The starting design is a nanobody modelled against a DUF4296 domain-containing protein from Cytophagales.

Nanobody: EVQLLESGGGLVQPGGSLRLSCAASGRTLSDYMMAWFRQAPGKERELVSEIVDDEFTNYADSVKGRFTISRDNSKNTLYLQMNSLKPEDTAVYYCNALSLIDVDEDGYWGQGTLVTVSS

Target: MRLIHPVNGRLERAMTMRTFLIIGLILFGCASKEAVPAGILTSEEMVEMYSEMYLAEEKVNRMGLPRDSAVKVFKIIERKVFEKTKVSDTVFRQSIHYYMDRPLEMEQIYTAVVDSLNLREQRTTVKSVKE

Co-folded model of the target and the binder:
């Protein structure tokens, strides 16, 4: 077996999906960053945005407001999330559409959102107990 | 860190008016839901009014039409205009700030200002 390096003289015919998967396993650690079109959020940025929007909804839900009032307050908080993250509503909406056509990536984003929210909750609980 | 200091409480006759102020320091109020709570002797603390930006206000039924919440971001101050005061409005009034955007930041309370409505 030759080296695990991606530079291999035998690659000219090995441009199949399977060959890229083997070489890509080595490269996935390096190339897993971001390969999204301009104007589309990376999966990591999507995780941040979904996490922020979920937390915004939870804050509004804890306010105990009537439905119409909750919608108004949520819209205010939503604008502040866009300002805080420096992500426009348009870019976020376009990115949602991009990932909706990629169900495996969307599932990974949702899984990471759940993990991120669970970690944040654990961190908050530990602070409360130790104080 | 936000520090809140209430002022403007005092003794007033029924039908009278008072204006409460809550001066904030440390951070600007623009990213906070601001509220007034009150606690009468022997009772639990209750929400009086709350405000988000200049776009949303809410009032307890017992004060609707008599009390007006407002804020002045340039002075970093929350207000409660209390009109047509009743003996039932006698309480310590507390200012409260809850972050709209940082879920991990705890809410802040002032030390309170006493309002007594009595003949």

All structures and binding outcomes here are computer predictions, not measurements. Numbering is sequential along each chain, not by antibody convention.

The nanobody sits on a mostly helical surface rich in lysine and arginine. Its CDR2 residue F56 rests against target L65, S69 and V73, while L100 and I101 in CDR3 lie around target K80. Binder D53, E55 and D104 form salt bridges with basic target side chains.

## Variant 1: I101Y

Q: What does I101Y in CDR3 do?

A: It is predicted to be neutral and is not kept. Isoleucine packs against target K80 and K84, with a backbone hydrogen bond to K84. Tyrosine retains only the K80 contact, and binder D53 leaves target I76, at no apparent cost.

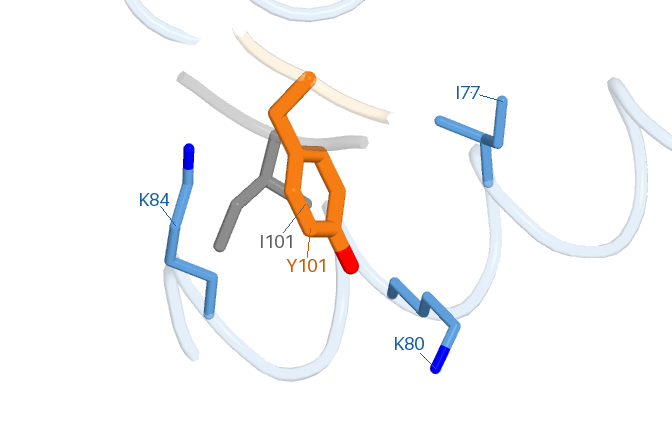
I101Y, with the old side chain gray, the new one orange, and target I77, K80 and K84 blue. Dashes in these pictures mark polar contacts in a single prediction; the text goes by what most predictions agree on, which may be fewer bonds.

## Variant 2: L98I

Q: How does L98I in CDR3 fare?

A: The calculation is indifferent, so leucine stays. Either isomer only grazes target K59, and binder D104 loses its salt bridge to target R123 without evident penalty.

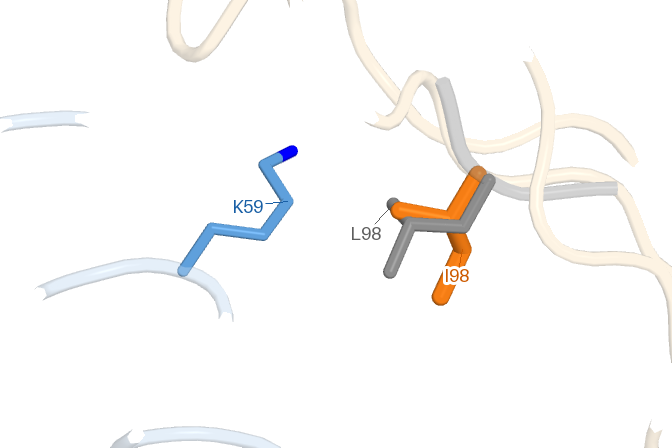
L98I beside target K59.

## Variant 3: S99A

Q: What follows when S99A removes a CDR3 hydroxyl?

A: The variant is predicted to bind more tightly and becomes the working design. The backbone hydrogen bond to target K59 persists as the pose shifts. Binder I101 gains target V81, while binder D53 loses target I76 and binder D104 loses target R123. The benefit may come from reseating the loop.

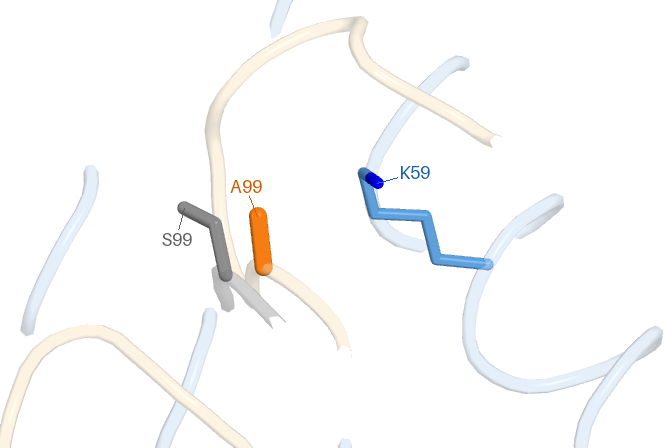
S99A beside target K59.

## Variant 4: S30W

Q: What is the effect of S30W in CDR1?

A: It is computed to be neutral and is set aside. Tryptophan keeps serine's backbone hydrogen bond to target K80 and adds packing against K80 and E83. The pose shifts, and binder D104 hydrogen-bonds to target T124. Extra contacts need not improve a design.

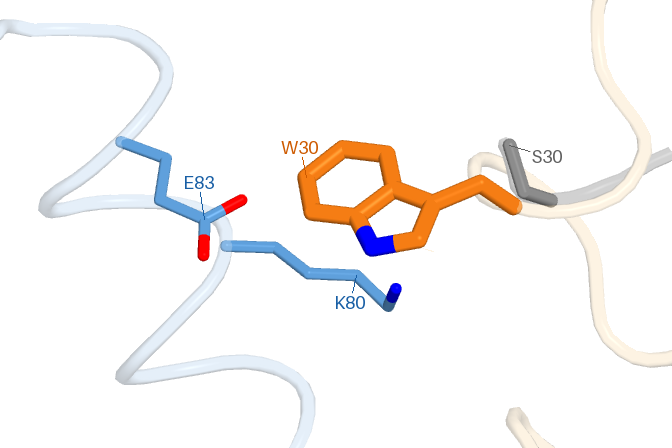
S30W with target K80 and E83.

## Variant 5: L100D

Q: What happens when L100D adds an acid to CDR3?

A: The calculation strongly disfavors it, and leucine stays. Leucine lies against target I77 and K80, whereas the aspartate variant cannot be placed reliably. Despite the nearby lysine, this spot probably needs nonpolar packing.

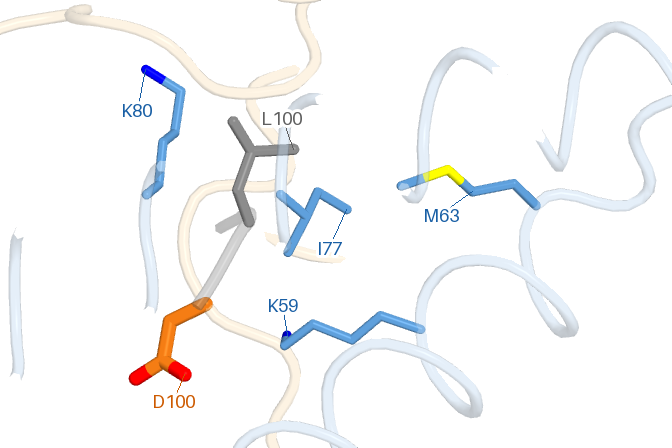
L100D laid onto the earlier design's pose, with target K59, M63, I77 and K80.

## Variant 6: I101A

Q: How does I101A in CDR3 compare with the working design?

A: It is predicted to bind far more weakly and is dropped. Isoleucine contacts target K80, V81 and K84, but no dependable pose emerges with alanine. A methyl group is probably too small to reach the valine and the lysines' hydrocarbon stems.

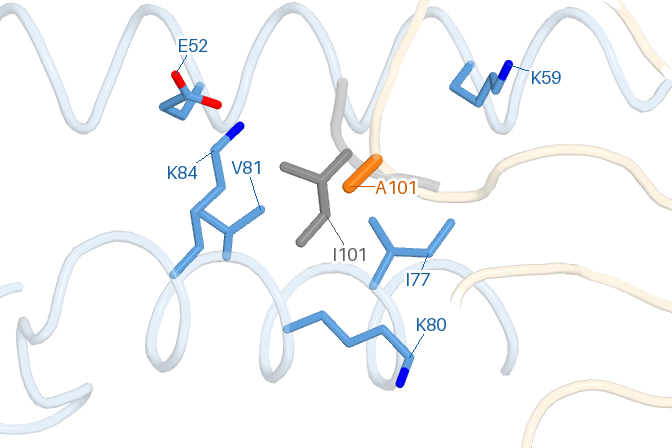
I101A with target residues including K80, V81 and K84.

## Variant 7: D53L

Q: What comes of D53L in CDR2?

A: The change is predicted to be deleterious, so aspartate remains. In the working design it forms salt bridges with target R79 and K80. Leucine leaves the pose uncertain, plausibly because it cannot pair with those charges.

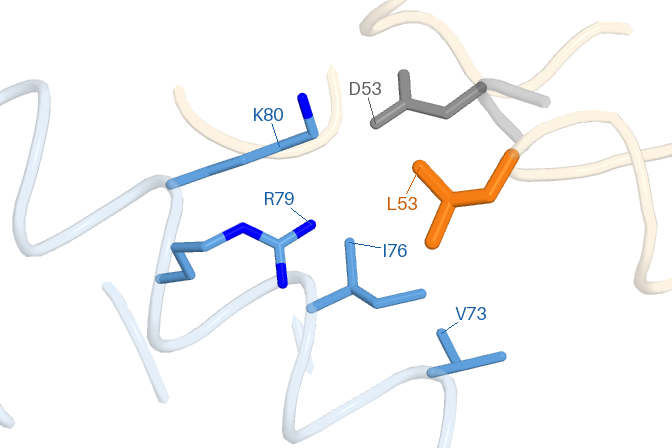
D53L with target V73, I76, R79 and K80.

## Variant 8: F56L

Q: How does the design respond to F56L in CDR2?

A: This is computed to be highly unfavorable and is discarded. Phenylalanine rests on target L65, S69 and V73, while leucine yields no trustworthy placement. The broad ring may cover this patch in a way leucine cannot.

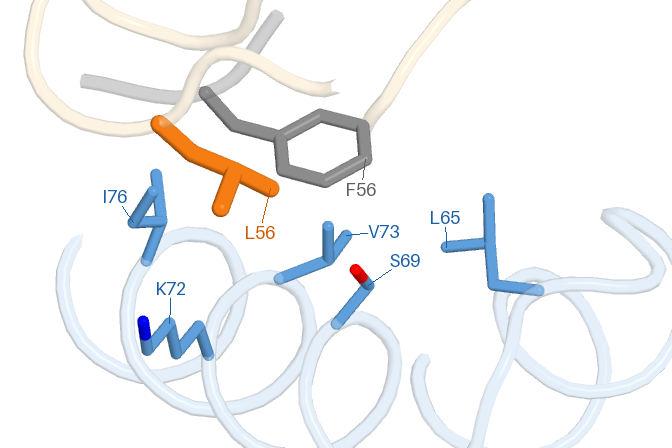
F56L with target L65, S69, K72, V73 and I76.

## Variant 9: I101L

Q: What does the isomer swap I101L do in CDR3?

A: It is favored by the calculation and joins the working design. Isoleucine touches target K80, V81 and K84, and leucine only K80, but the pose shifts. Binder L98 now packs against target K59, binder V103 gains a backbone hydrogen bond to target R62, and binder F56 trades target L65 for K72. The gain may lie in this wider rearrangement.

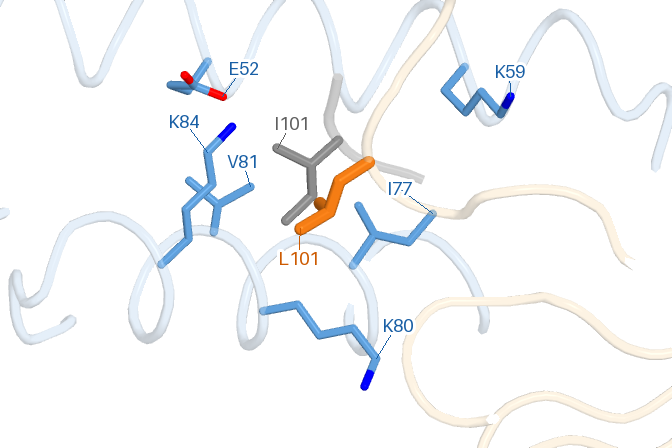
I101L with target residues including K80, V81 and K84.

## Variant 10: F56L

Q: With binder L101 in place, what does F56L in CDR2 do?

A: Predicted binding is much weaker, and phenylalanine stays. The ring now lies on target S69, K72 and V73, and leucine again gives no reliable pose. The ring seems to matter in either arrangement.

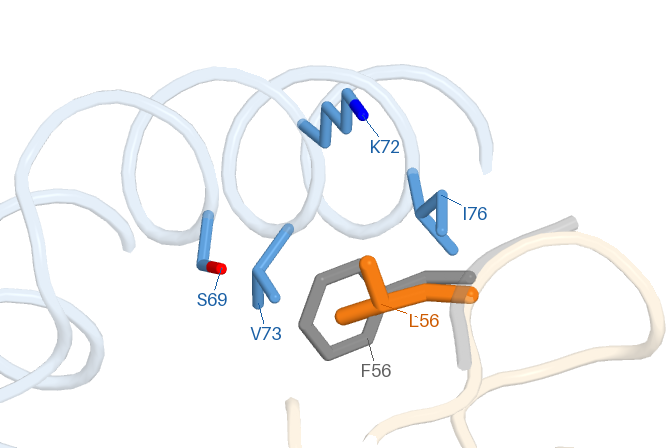
F56L with target S69, K72, V73 and I76.

## Variant 11: L98I

Q: How does L98I fare in the updated CDR3?

A: It is again predicted to be neutral and is not adopted. Leucine packs against target K59 and M63, which isoleucine only brushes. A new contact between binder V52 and target V73 may compensate.

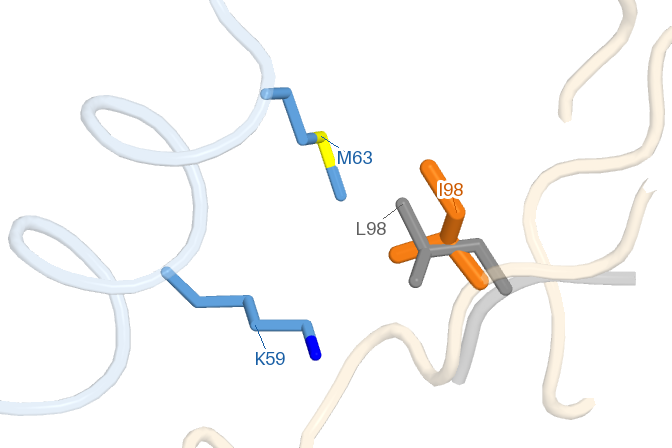
L98I with target K59 and M63.

## Variant 12: S30V

Q: What results from S30V in CDR1?

A: Predicted binding is about the same, so serine remains. The hydrogen bond to target K80 survives, and binder V52 gains target V73. That bond uses the backbone, which may explain why serine, valine and tryptophan all serve.

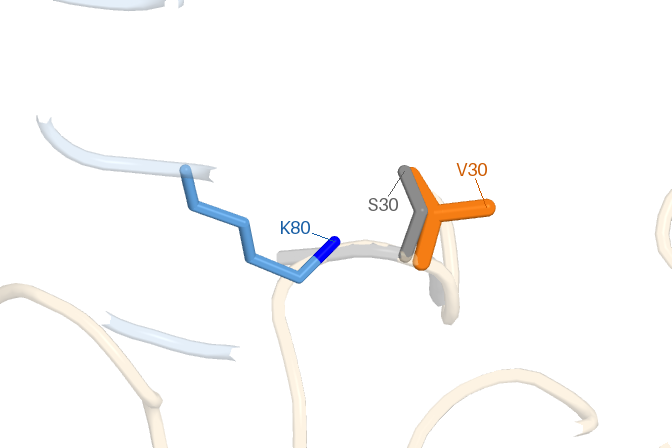
S30V beside target K80.

## Variant 13: V103I

Q: What happens when V103I lengthens a CDR3 side chain?

A: The calculation has no clear preference, and valine is retained. Both residues pack against target E58, K59 and R62, although isoleucine loses the backbone hydrogen bond to R62. The added carbon finds no new partner.

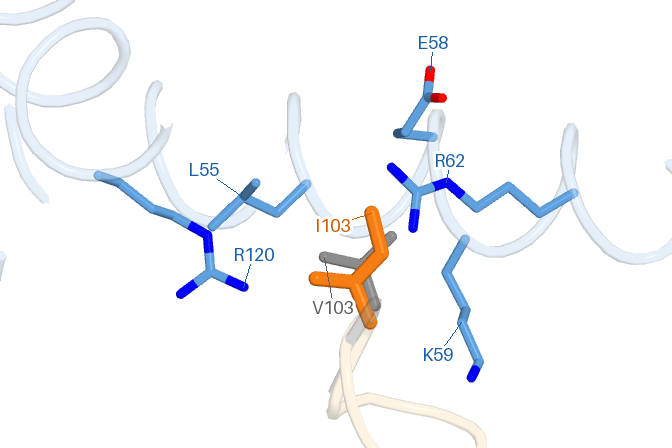
V103I with target L55, E58, K59, R62 and R120.

## Variant 14: E105D

Q: What happens when E105D shortens a CDR3 side chain?

A: The change is predicted to be beneficial and enters the working design. Glutamate scarcely reaches target K59, whereas aspartate makes a backbone hydrogen bond to it. With charge unchanged, the shorter residue may let the loop settle closer to the lysine.

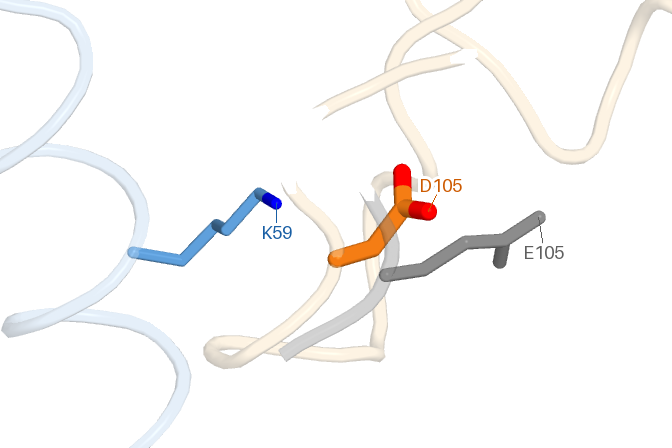
E105D beside target K59.

## Variant 15: D104Y

Q: What is the outcome of D104Y in CDR3?

A: It is computed to be neutral and is not carried forward. Aspartate forms salt bridges with target R62 and R120, and it hydrogen-bonds to and packs against target T124. Tyrosine keeps only the packing. The contacts do not explain why this costs so little.

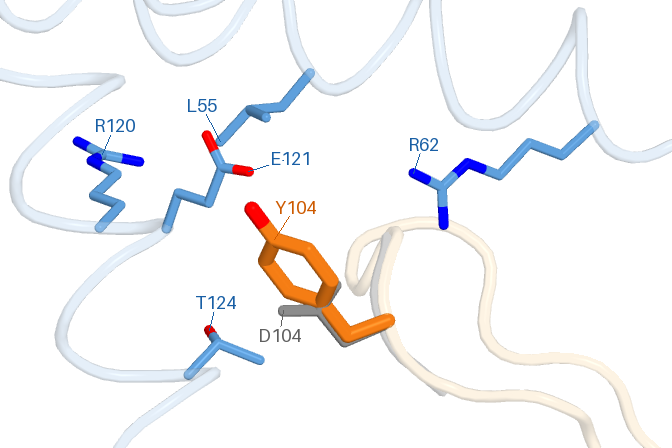
D104Y with target L55, R62, R120, E121 and T124.

## Variant 16: L98T

Q: How does L98T in CDR3 affect the design?

A: The variant is predicted to bind more weakly, so leucine stays. Threonine replaces packing against target K59 and M63 with a hydrogen bond to K59. Binder D53 loses its salt bridge to target K80, and binder D105 its bond to K59. Meanwhile, binder F56 trades target K72 for L65, and binder V52 gains target V73. Since isoleucine is tolerated, threonine's polarity or smaller size is a likelier cause than its branching.

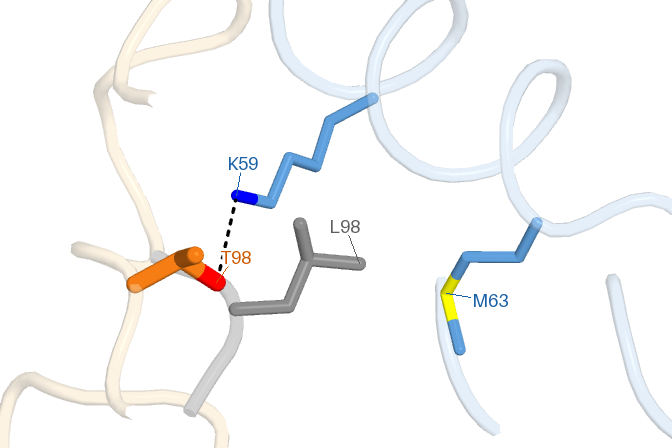
L98T with target K59 and M63.

## Variant 17: F56S

Q: What does F56S in CDR2 bring?

A: It is disfavored by the calculation and is not kept. The ring's contacts with target S69, K72 and V73 vanish, and serine finds no lasting partner. In a shifted pose, binder M33 moves from target M63 to I76, and framework residues F37 and E44 meet target L65 and P66, respectively. Binder S30 loses its bond to target K80, and binder V52 leaves target I76. This suggests that the ring helps orient the nanobody.

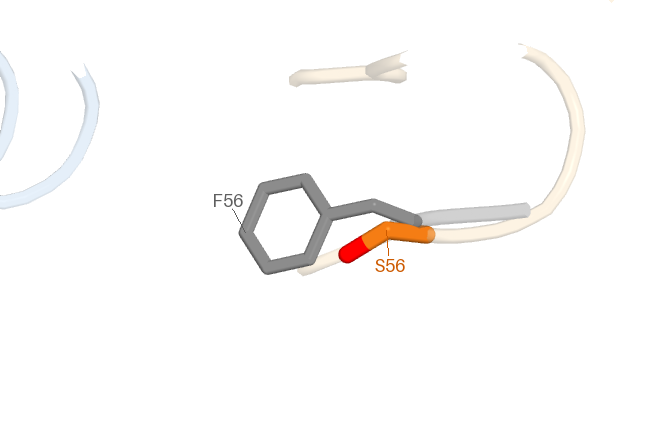
F56S, with the old binder laid onto the new pose and no target residue near enough to draw.

## The final design

The best design carries S99A, I101L and E105D. It is predicted to bind far more tightly than the starting design, with moderate confidence in the modelled interface.

Final sequence: EVQLLESGGGLVQPGGSLRLSCAASGRTLSDYMMAWFRQAPGKERELVSEIVDDEFTNYADSVKGRFTISRDNSKNTLYLQMNSLKPEDTAVYYCNALALLDVDDDGYWGQGTLVTVSS

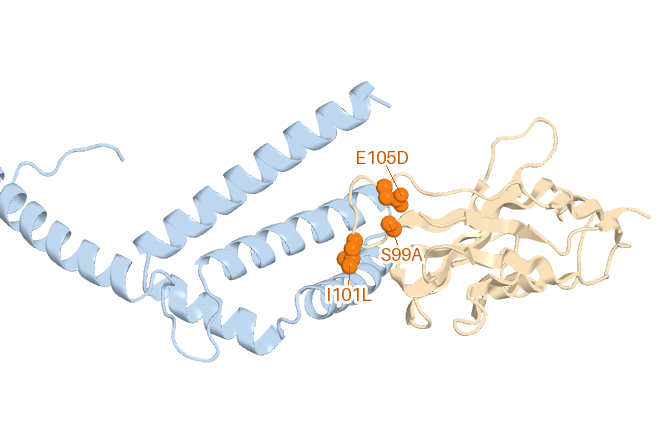
The final complex, with the target pale blue, the binder pale orange and the changed side chains as orange spheres.

Against this target, the predictions favor nonpolar packing supported by acidic residues. In CDR2, they favor aromatic F56 against target S69, K72 and V73, and acidic D53 beside target R79 and K80. In CDR3, they favor sizeable nonpolar side chains at 98, 100 and 101, with leucine the best tried at 101. Small A99 and short, acidic D105 suit the part of the loop that makes backbone hydrogen bonds to target K59. Binder positions 30, 103 and 104 tolerate the changes tried.

The calculations argue against removing the binder's ring at 56 or its charge at 53, shrinking 101 to alanine, or placing small polar or charged residues at 98 or 100, even on so basic a surface.